Antibody swaps against a cobalamin binding intrinsic factor-like protein

The surface this antibody Fv covers on the cobalamin binding intrinsic factor-like protein of Pseudoliparis swirei is mostly loops and strands, a mix of aromatic rings, asparagines and exposed backbone. Structures and outcomes alike are computed rather than measured, each effect coming from a comparison of predicted interfaces.

Target: MATLLPAALLLLLLPGSPAQDPKQTPFSIMVSNSVKHTASRTFKASVSPGGILLGGMRRLQDSDDGFRFKYTEDVNYGPFLESVNGLAGCHDHRTYWELLVQKPNSHAIPLNVGIGCYIPSAGDVIILNFTKY

Starting design: VH: EVQLVESGGGLVQPGGSLRLSCAASGFTISSYWMHWVRQAPGKGLEWVASINPGSGSTYYADSVKGRFTISADTSKNTAYLQMNSLRAEDTAVYYCARGTPVGSQSPLQRFDYWGQGTLVTVSS VL: DIQMTQSPSSLSASVGDRVTITCRASQSIGYFLAWYQQKPGKAPKLLIYSAVSLQSGVPSRFSGSRSGTDFTLTISSLQPEDFATYYCQQGFFFDPILTFGQGTKVEIK

This is the structural model for those sequences.
């Protein structure tokens, strides 16, 4: 018990005195398709406090084989959501992945910012909707 | 406080040239899309040109493409509109407007701050 | 190009009236629409962005809505300072061409 980290290690081992685990902000991601009649699917997600949506999407992808996405780095717009589960937006067909947020007891509204800027709140349902523009 | 001040308007003959300036204060123009929007006397608003001063990307309305050039000097915090081969239909008040923040991935360009405009009259 | 058609071109109303202005896009633009107010001799002022979101500092009597390609600006109880011309504007970031509606003039009855 005479190591350089015995107090910090002991705190991690004692009930009621943990190292400060970062609180996770729970939210949901719903994938929908307004172009075809496919059933929507909702995933549970989380971010560290102040974490951005892109981080939550990466974490979900790493933990759930049913969720995959791709984005591009745009010199003008930053990270831009290109595809979800192999379905990509297409300029020729004027399709893209629309971003909306539904807060508890509210209607869904469009996000003002993209996946690299939005900070989810607890209980948010982030809607990734494949639609025409 | 955010301010945009246009200058350089005036009377010019058809075929002439004019350079408008938009001096920005209260923000750094490299962080925002910058736009020119014009309004002919008694008419509606018409978008003219846009620039991302950080990347140098530029866009133009078809009515001005090839004749007008939007630019920015970030060291002076100023946007410019070089107008060449001017026509009578270019007569308008020209507004400078601040657009959406660069890199915010905002899907809609919107103009949250406007200058008071500078008048360009193209007449023989 | 995407055309934005506003209606009516003008209207007369009294203080306290509910006023509705419509803007129709020639094709789908999602929520990528803004509303502006312009008073004579002044620069336009942003009221609504993303079709439904109220700009900071804009009174809550202003609201926006979307139904497909039809967009509506509503003033729930018209005030004396609301007599102005109103414009819609689309600007989708994949299509860098920005277009305004023709304008709707709201006049005192």
């Amino acid at each position: 018990m005479a190591t350089l980290l015995p107090a910090a290690l002991l705190l991690l081992l004692l009930p009621g005195s943990p190292a400060q685990d970062p609180k996770q902000t729970p939210f949901s991601i719903m994938v929908s398709n307004s172009v075809k009649h496919t059933a929507s699917r909702t995933f549970k997600a989380s971010v560290s406090p102040g974490g951005i949506l892109l981080g939550g999407m990466r974490r979900l992808q790493d933990s759930d084989d049913g969720f995959r996405f791709k984005y591009t780095e745009d010199v003008n717009y930053g990270p831009f959501l290109e595809s979800v589960n192999g379905l990509a937006g297409c300029h020729d067909h004027r399709t893209y992945w629309e971003l909306l947020v539904q807060k508890p007891n509210s209607h869904a509204i469009p996000l003002n910012v993209g996946i690299g800027c939005y900070i989810p709140s607890a209980g948010d349902v982030i809607i990734l909707n494949f639609t025409k523009y | 406080e955010v301010q945009l001040v246009e200058s350089g308007g005036g009377l010019v003959q058809p075929g002439g040239s004019l350079r408008l300036s938009c001096a920005a204060s209260g923000f750094t123009i490299s962080s925002y899309w910058m736009h020119w929007v014009r309004q002919a006397p008694g008419k509606g608003l018409e978008w003219v040109a846009s620039i991302n001063p950080g990347s140098g990307s530029t866009y133009y309305a078809d009515s001005v493409k090839g004749r007008f050039t939007i630019s920015a000097d970030t060291s002076k915090n100023t946007a410019y509109l070089q107008m060449n081969s001017l026509r009578a239909e270019d007569t308008a008040v020209y507004y400078c407007a601040r657009g959406t923040p660069v890199g915010s991935q905002s899907p809609l360009q919107r103009f949250d701050y406007w200058g008071q405009g500078t008048l360009v009259t193209v007449s023989s | 190009d995407i055309q934005m058609t506003q209606s009516p071109s003008s209207l007369s109303a009294s203080v306290g009236d509910r006023v509705t202005i419509t803007c129709r896009a020639s094709q789908s633009i999602g929520y990528f629409l803004a509303w502006y107010q312009q008073k004579p001799g002044k620069a336009p002022k942003l009221l609504i962005y993303s079709a439904v979101s109220l700009q900071s500092g804009v009174p809550s009597r202003f609201s926006g809505s979307r139904s497909g390609t039809d967009f509506t600006l509503t003033i729930s109880s018209l005030q004396p300072e609301d007599f102005a011309t109103y414009y819609c504007q689309q600007g989708f970031f994949f299509d860098p061409i920005l277009t305004f509606g023709q304008g709707t003039k709201v006049e005192i009855k």

H: and L: mark the binder's heavy and light chains, and target residues have no prefix. Numbering is sequential along each chain.

At the start, H:N52, H:S55 and H:S57 in CDR-H2 hydrogen bond to N76, with H:W33 alongside. CDR-H3 bonds to loop backbone at N76, N112, G114 and G116. Light-chain aromatics cover Y77, F80, Y96, L100, P110 and Y133.

Candidate 1. If we introduce H:S104T and L:S53R, we see tighter predicted binding. The CDR-H3 threonine keeps the backbone bond to G114 and, with its extra methyl, rests against V113 and C117. In CDR-L2, serine only grazes N112, whereas arginine lies along I109 and N112 and bonds to the P110 backbone, though L:Y49 lets go of N112. Either swap may supply the gain. Both enter the working design.

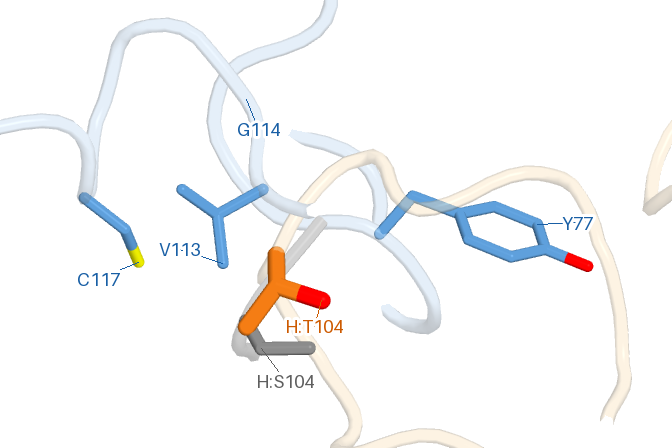
H:S104T near Y77, V113, G114 and C117, with the old side chain gray, the new one orange and target residues blue. The close-ups each come from a single predicted structure, whose polar contacts are dashed; the text counts only contacts that most of the models share.

Candidate 2. As long as H:G103Y and L:Y31S are included, the binder is expected to underperform the working design. The CDR-H3 tyrosine meets Y77 and G78, its backbone bond moves from N76 to G114, and neighbouring contacts rearrange. In CDR-L1, serine gives up the ring's contact with P110. The cost could lie in either loop.

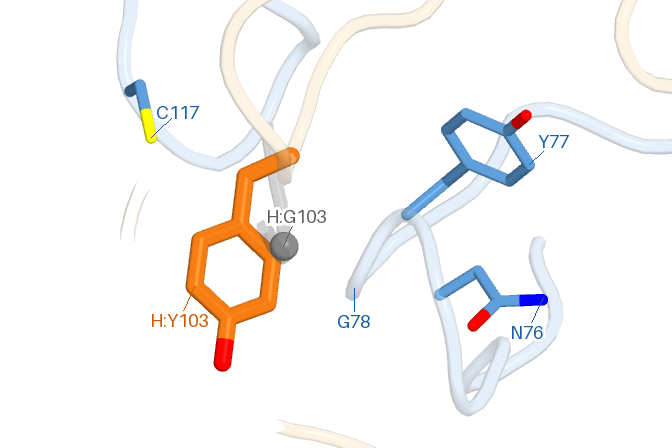
H:G103Y with N76, Y77, G78 and C117.

Candidate 3. Upon swapping in H:N52Y and L:F32N, the complex is predicted to form far less readily. The original residues bond to N76 and lean on Y96, respectively. The candidate cannot be placed reliably, so its contacts are unknown. Plausibly tyrosine crowds the polar site around N76, or asparagine covers Y96 poorly.

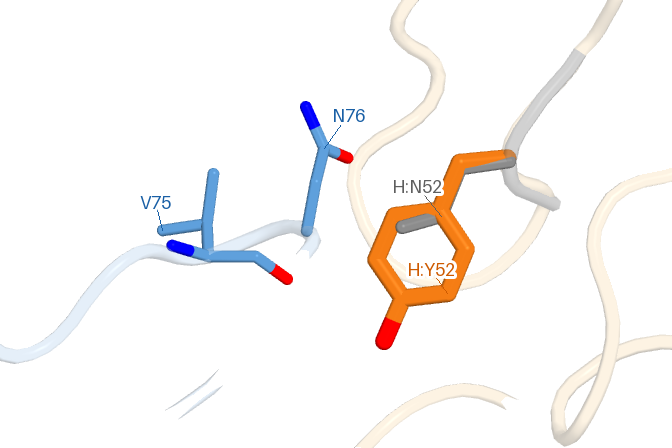
H:N52Y laid onto the earlier design's pose, beside V75 and N76.

Candidate 4. If we introduce H:V102T and L:R53N, modelled binding loosens. The CDR-H3 valine only brushes N76, while the arginine spans I109, P110 and N112. Asparagine may be too short to do the same, but no dependable binding geometry emerges to show which swap matters.

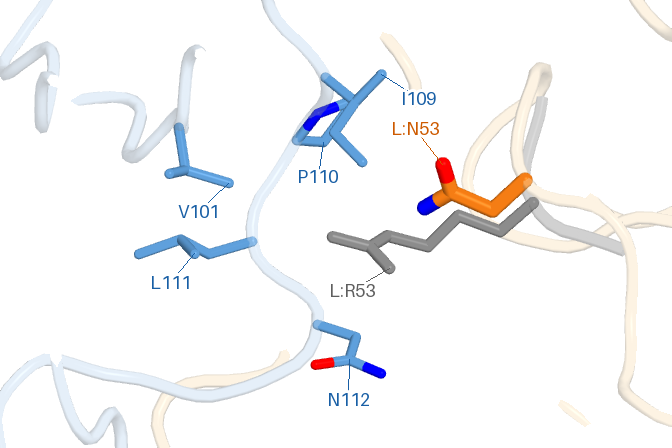
L:R53N with V101 and I109 through N112.

Candidate 5. With L:F32W and L:R53T included, the binder is predicted to track the working design closely. Tryptophan in CDR-L1 contacts P110 in place of Y96. Threonine loses the arginine's contacts, but L:Y49 and L:S50 take up N112. This suggests that neighbours can compensate for the arginine. Neither swap is kept.

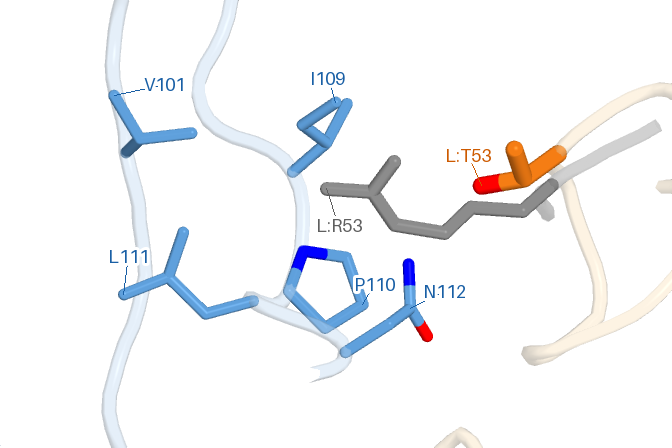
L:R53T with V101 and I109 through N112.

Candidate 6. Upon making H:N52E and L:F93Y, we expect the complex to form much less readily. Beforehand, H:N52 bonds to N76 and L:F93 in CDR-L3 sits against Y77 and F80; afterwards, the docking is uncertain. Glutamate adds length and charge and cannot donate a side-chain hydrogen bond, which may suit N76 poorly, though the tyrosine could contribute too.

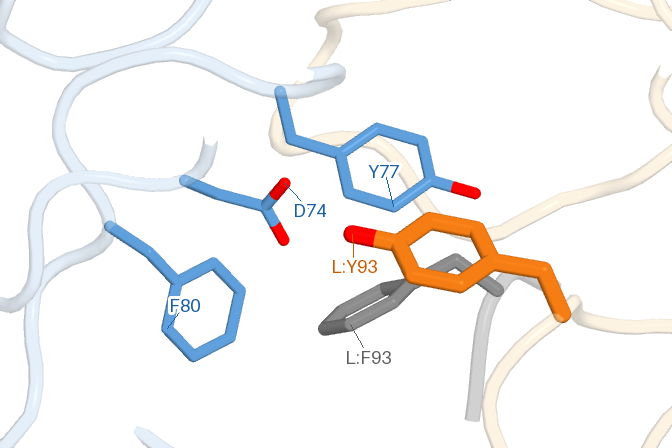
L:F93Y with D74, Y77 and F80.

Candidate 7. If we introduce H:W33Y and L:F93Y, we see far looser predicted binding. In the starting design, the CDR-H1 tryptophan lies over N76 and Y77, and L:F93 also touches Y77. A smaller ring at one position and an added hydroxyl at both may disturb that fit, but the model is too uncertain to tell.

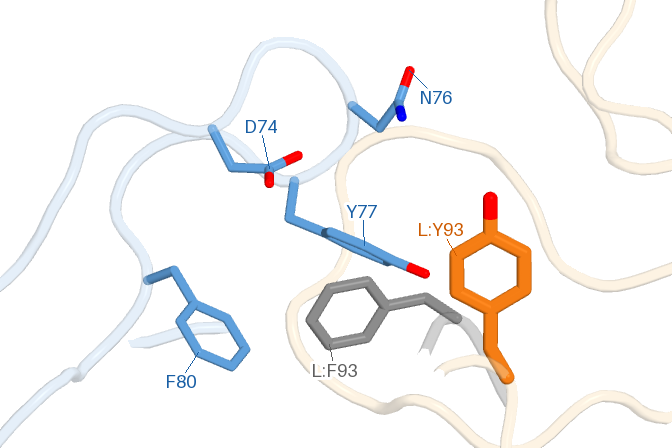
L:F93Y with D74, N76, Y77 and F80.

Candidate 8. As long as it carries H:S57N and L:Y31I, the binder is expected to fall far behind the working design. The swaps enlarge a hydrogen-bond partner of N76 and replace the flat ring on P110 with a branched side chain. Either could spoil the fit, and there is no trustworthy placement from which to read new contacts.

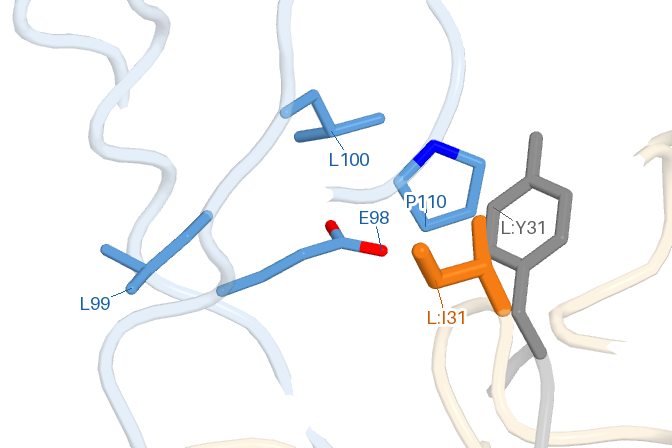
L:Y31I with E98, L99, L100 and P110.

Candidate 9. Upon introducing H:S55A and L:Y31D, we predict that the complex forms far less readily. H:S55 touches V75 and bonds to N76, and alanine lacks its hydroxyl. Aspartate puts a charge where a ring meets nonpolar P110. Both are plausible costs, although the new interface is unresolved.

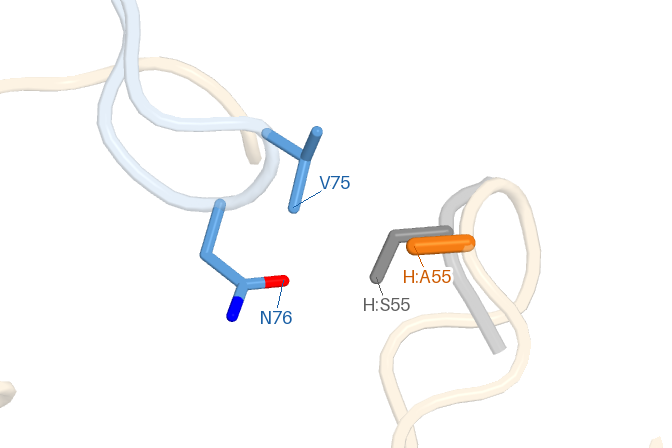
H:S55A laid onto the earlier design's pose, beside V75 and N76.

Candidate 10. If we introduce H:Q105G and H:S106N, computed binding becomes far tighter. Glycine sheds the glutamine's contacts with F80 and G114 yet keeps the backbone bond to Y77. Asparagine retains the serine's bond to the N112 backbone and also nestles against that residue. Elsewhere, L:Y31 gains E98 and L:F94 loses Y96. Glycine may let CDR-H3 settle with less strain while asparagine fills more space, but their shares cannot be separated. Both join the working design.

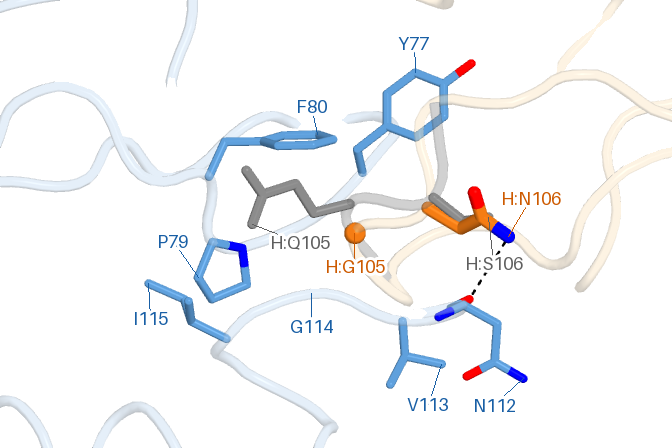
H:Q105G and H:S106N with Y77, P79, F80 and N112 through I115.

Candidate 11. As long as H:L108S and L:F94L are included, the binder is predicted to outbind the working design. Neither residue at H:108 in CDR-H3 holds a lasting contact, so any effect there is probably indirect. In CDR-L3, phenylalanine touches only Y133, whereas leucine reaches F80, Y96 and Y133, perhaps fitting more easily among the rings. H:G105 also gains a backbone bond to G114, while L:Y31 leaves E98. Both swaps are carried forward.

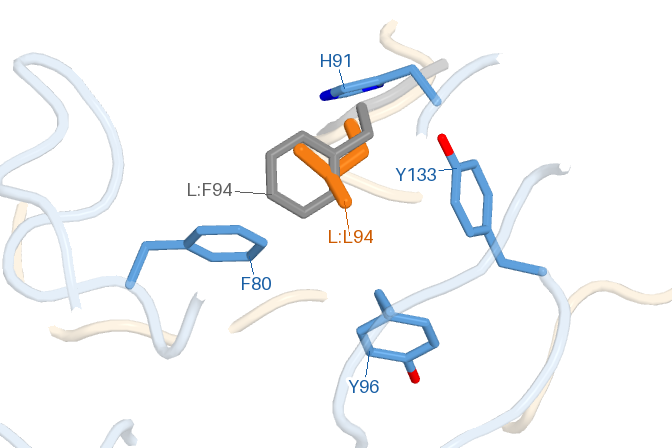
L:F94L with F80, H91, Y96 and Y133.

Candidate 12. Upon swapping in H:G103V and H:N106Y, the modelled complex forms less readily. Valine preserves the backbone bond to N76. Tyrosine lies against L111 and N112 but loses the asparagine's hydrogen bond. Despite added contacts from H:W33 and L:Y31, H:G105 loses bonds to Y77 and G114, and L:L94 leaves Y96. Extra bulk seems to disturb the close approach of CDR-H3.

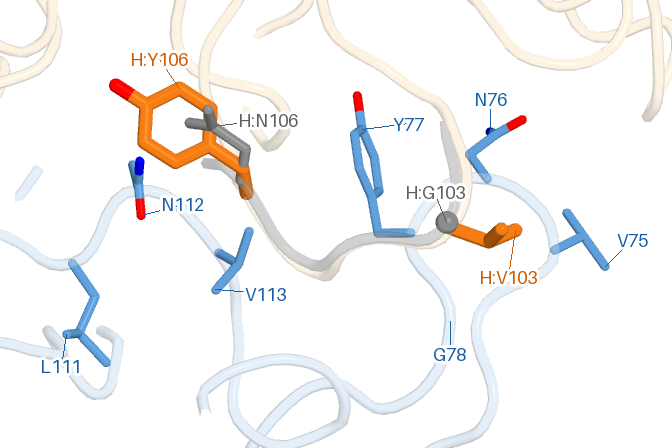
H:N106Y and H:G103V with V75 through G78 and L111 through V113.

Candidate 13. If we introduce H:T104V and L:F93Y, we see looser predicted binding. Locally, little explains it: valine keeps G114 and C117 and adds V113, while tyrosine keeps Y77 and F80 and adds a backbone bond to Y77. However, H:G105 loses a bond to Y77 and H:N106 releases N112. The threonine hydroxyl may help shape CDR-H3, though the paired swap leaves that open.

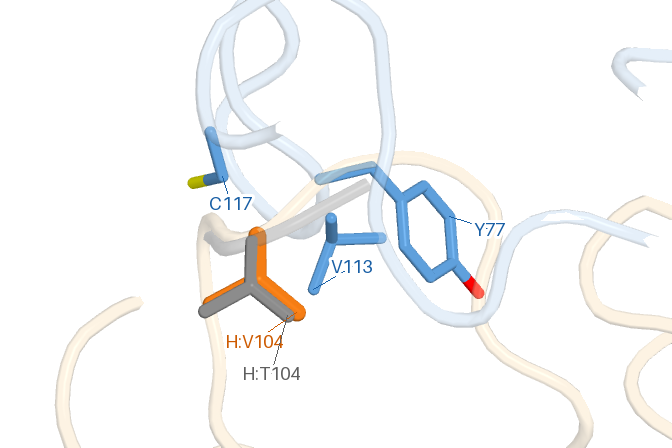
H:T104V with Y77, V113 and C117.

Candidate 14. With H:Y59I and L:S28T in place, the binder is expected to stay about level with the working design. The CDR-H2 tyrosine only skims N76, so isolated contact loss there probably costs little when isoleucine falls out of reach. In CDR-L1, threonine remains against K132 and Y133 without the serine's bond to the K132 backbone, suggesting that bond is dispensable. The working design is unchanged.

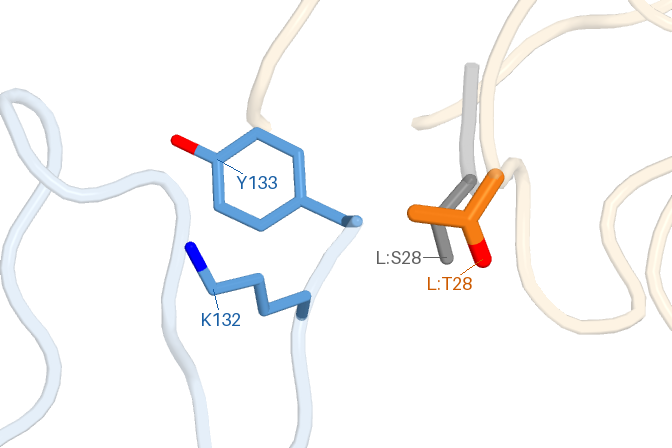
L:S28T with K132 and Y133.

Candidate 15. Upon making L:S28D and L:Y31L, we expect the complex to form far less readily. Aspartate abandons K132 and Y133 and scarcely reaches R94, leucine fails to replace the tyrosine on L100 and P110, and the binder shifts on the target. CDR-L1 appears to lose its footing at both positions.

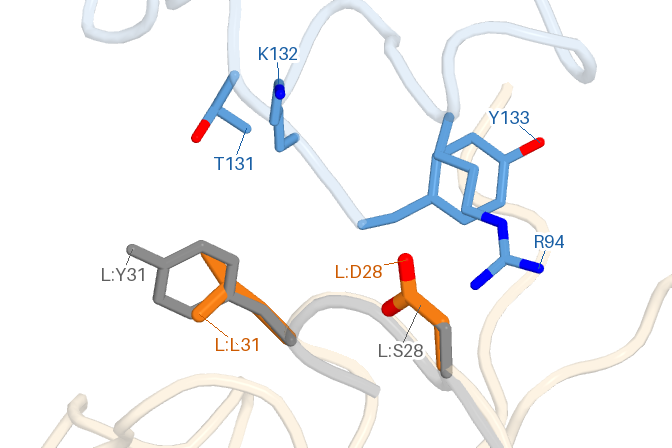
L:Y31L and L:S28D, with the old binder laid onto the new pose, near R94, T131, K132 and Y133.

The best design overall is candidate 11, predicted to bind far better than the start through a confidently modelled interface. It carries H:S104T, H:Q105G, H:S106N, H:L108S, L:S53R and L:F94L.

Final design: VH: EVQLVESGGGLVQPGGSLRLSCAASGFTISSYWMHWVRQAPGKGLEWVASINPGSGSTYYADSVKGRFTISADTSKNTAYLQMNSLRAEDTAVYYCARGTPVGTGNPSQRFDYWGQGTLVTVSS VL: DIQMTQSPSSLSASVGDRVTITCRASQSIGYFLAWYQQKPGKAPKLLIYSAVRLQSGVPSRFSGSRSGTDFTLTISSLQPEDFATYYCQQGFFLDPILTFGQGTKVEIK

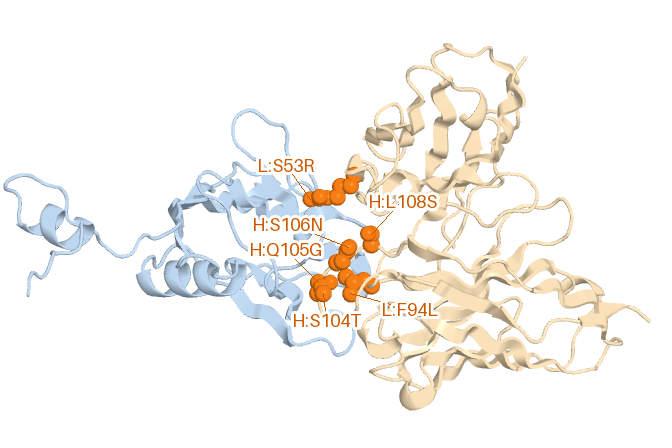
The whole final complex, with the target pale blue, the binder pale orange and side chains that differ from the start as orange spheres.

Because the swaps come in pairs, preferences at single positions remain inferences. The predictions favor a compact CDR-H3 that bonds to target backbone at N76, Y77, N112 and G114: glycines at H:103 and H:105, threonine at H:104 and asparagine at H:106. Around N76 they favor keeping H:W33 and the small polar set of H:N52, H:S55 and H:S57.

On the light chain, they favor tyrosine at L:31 over L100 and P110, an aromatic at L:32, and hydrophobic L:F92, L:F93 and L:L94 against the target's rings, with L:D95 pairing with R94. Arginine suits L:53 near P110 and N112, though it appears replaceable when neighbours cover that patch. A small neutral side chain suits L:28, and H:59 appears tolerant. The predictions argue against bulk at H:103 and H:106, disturbing the partners of N76, removing the L:31 ring, a negative charge at L:28 and tyrosine at L:93.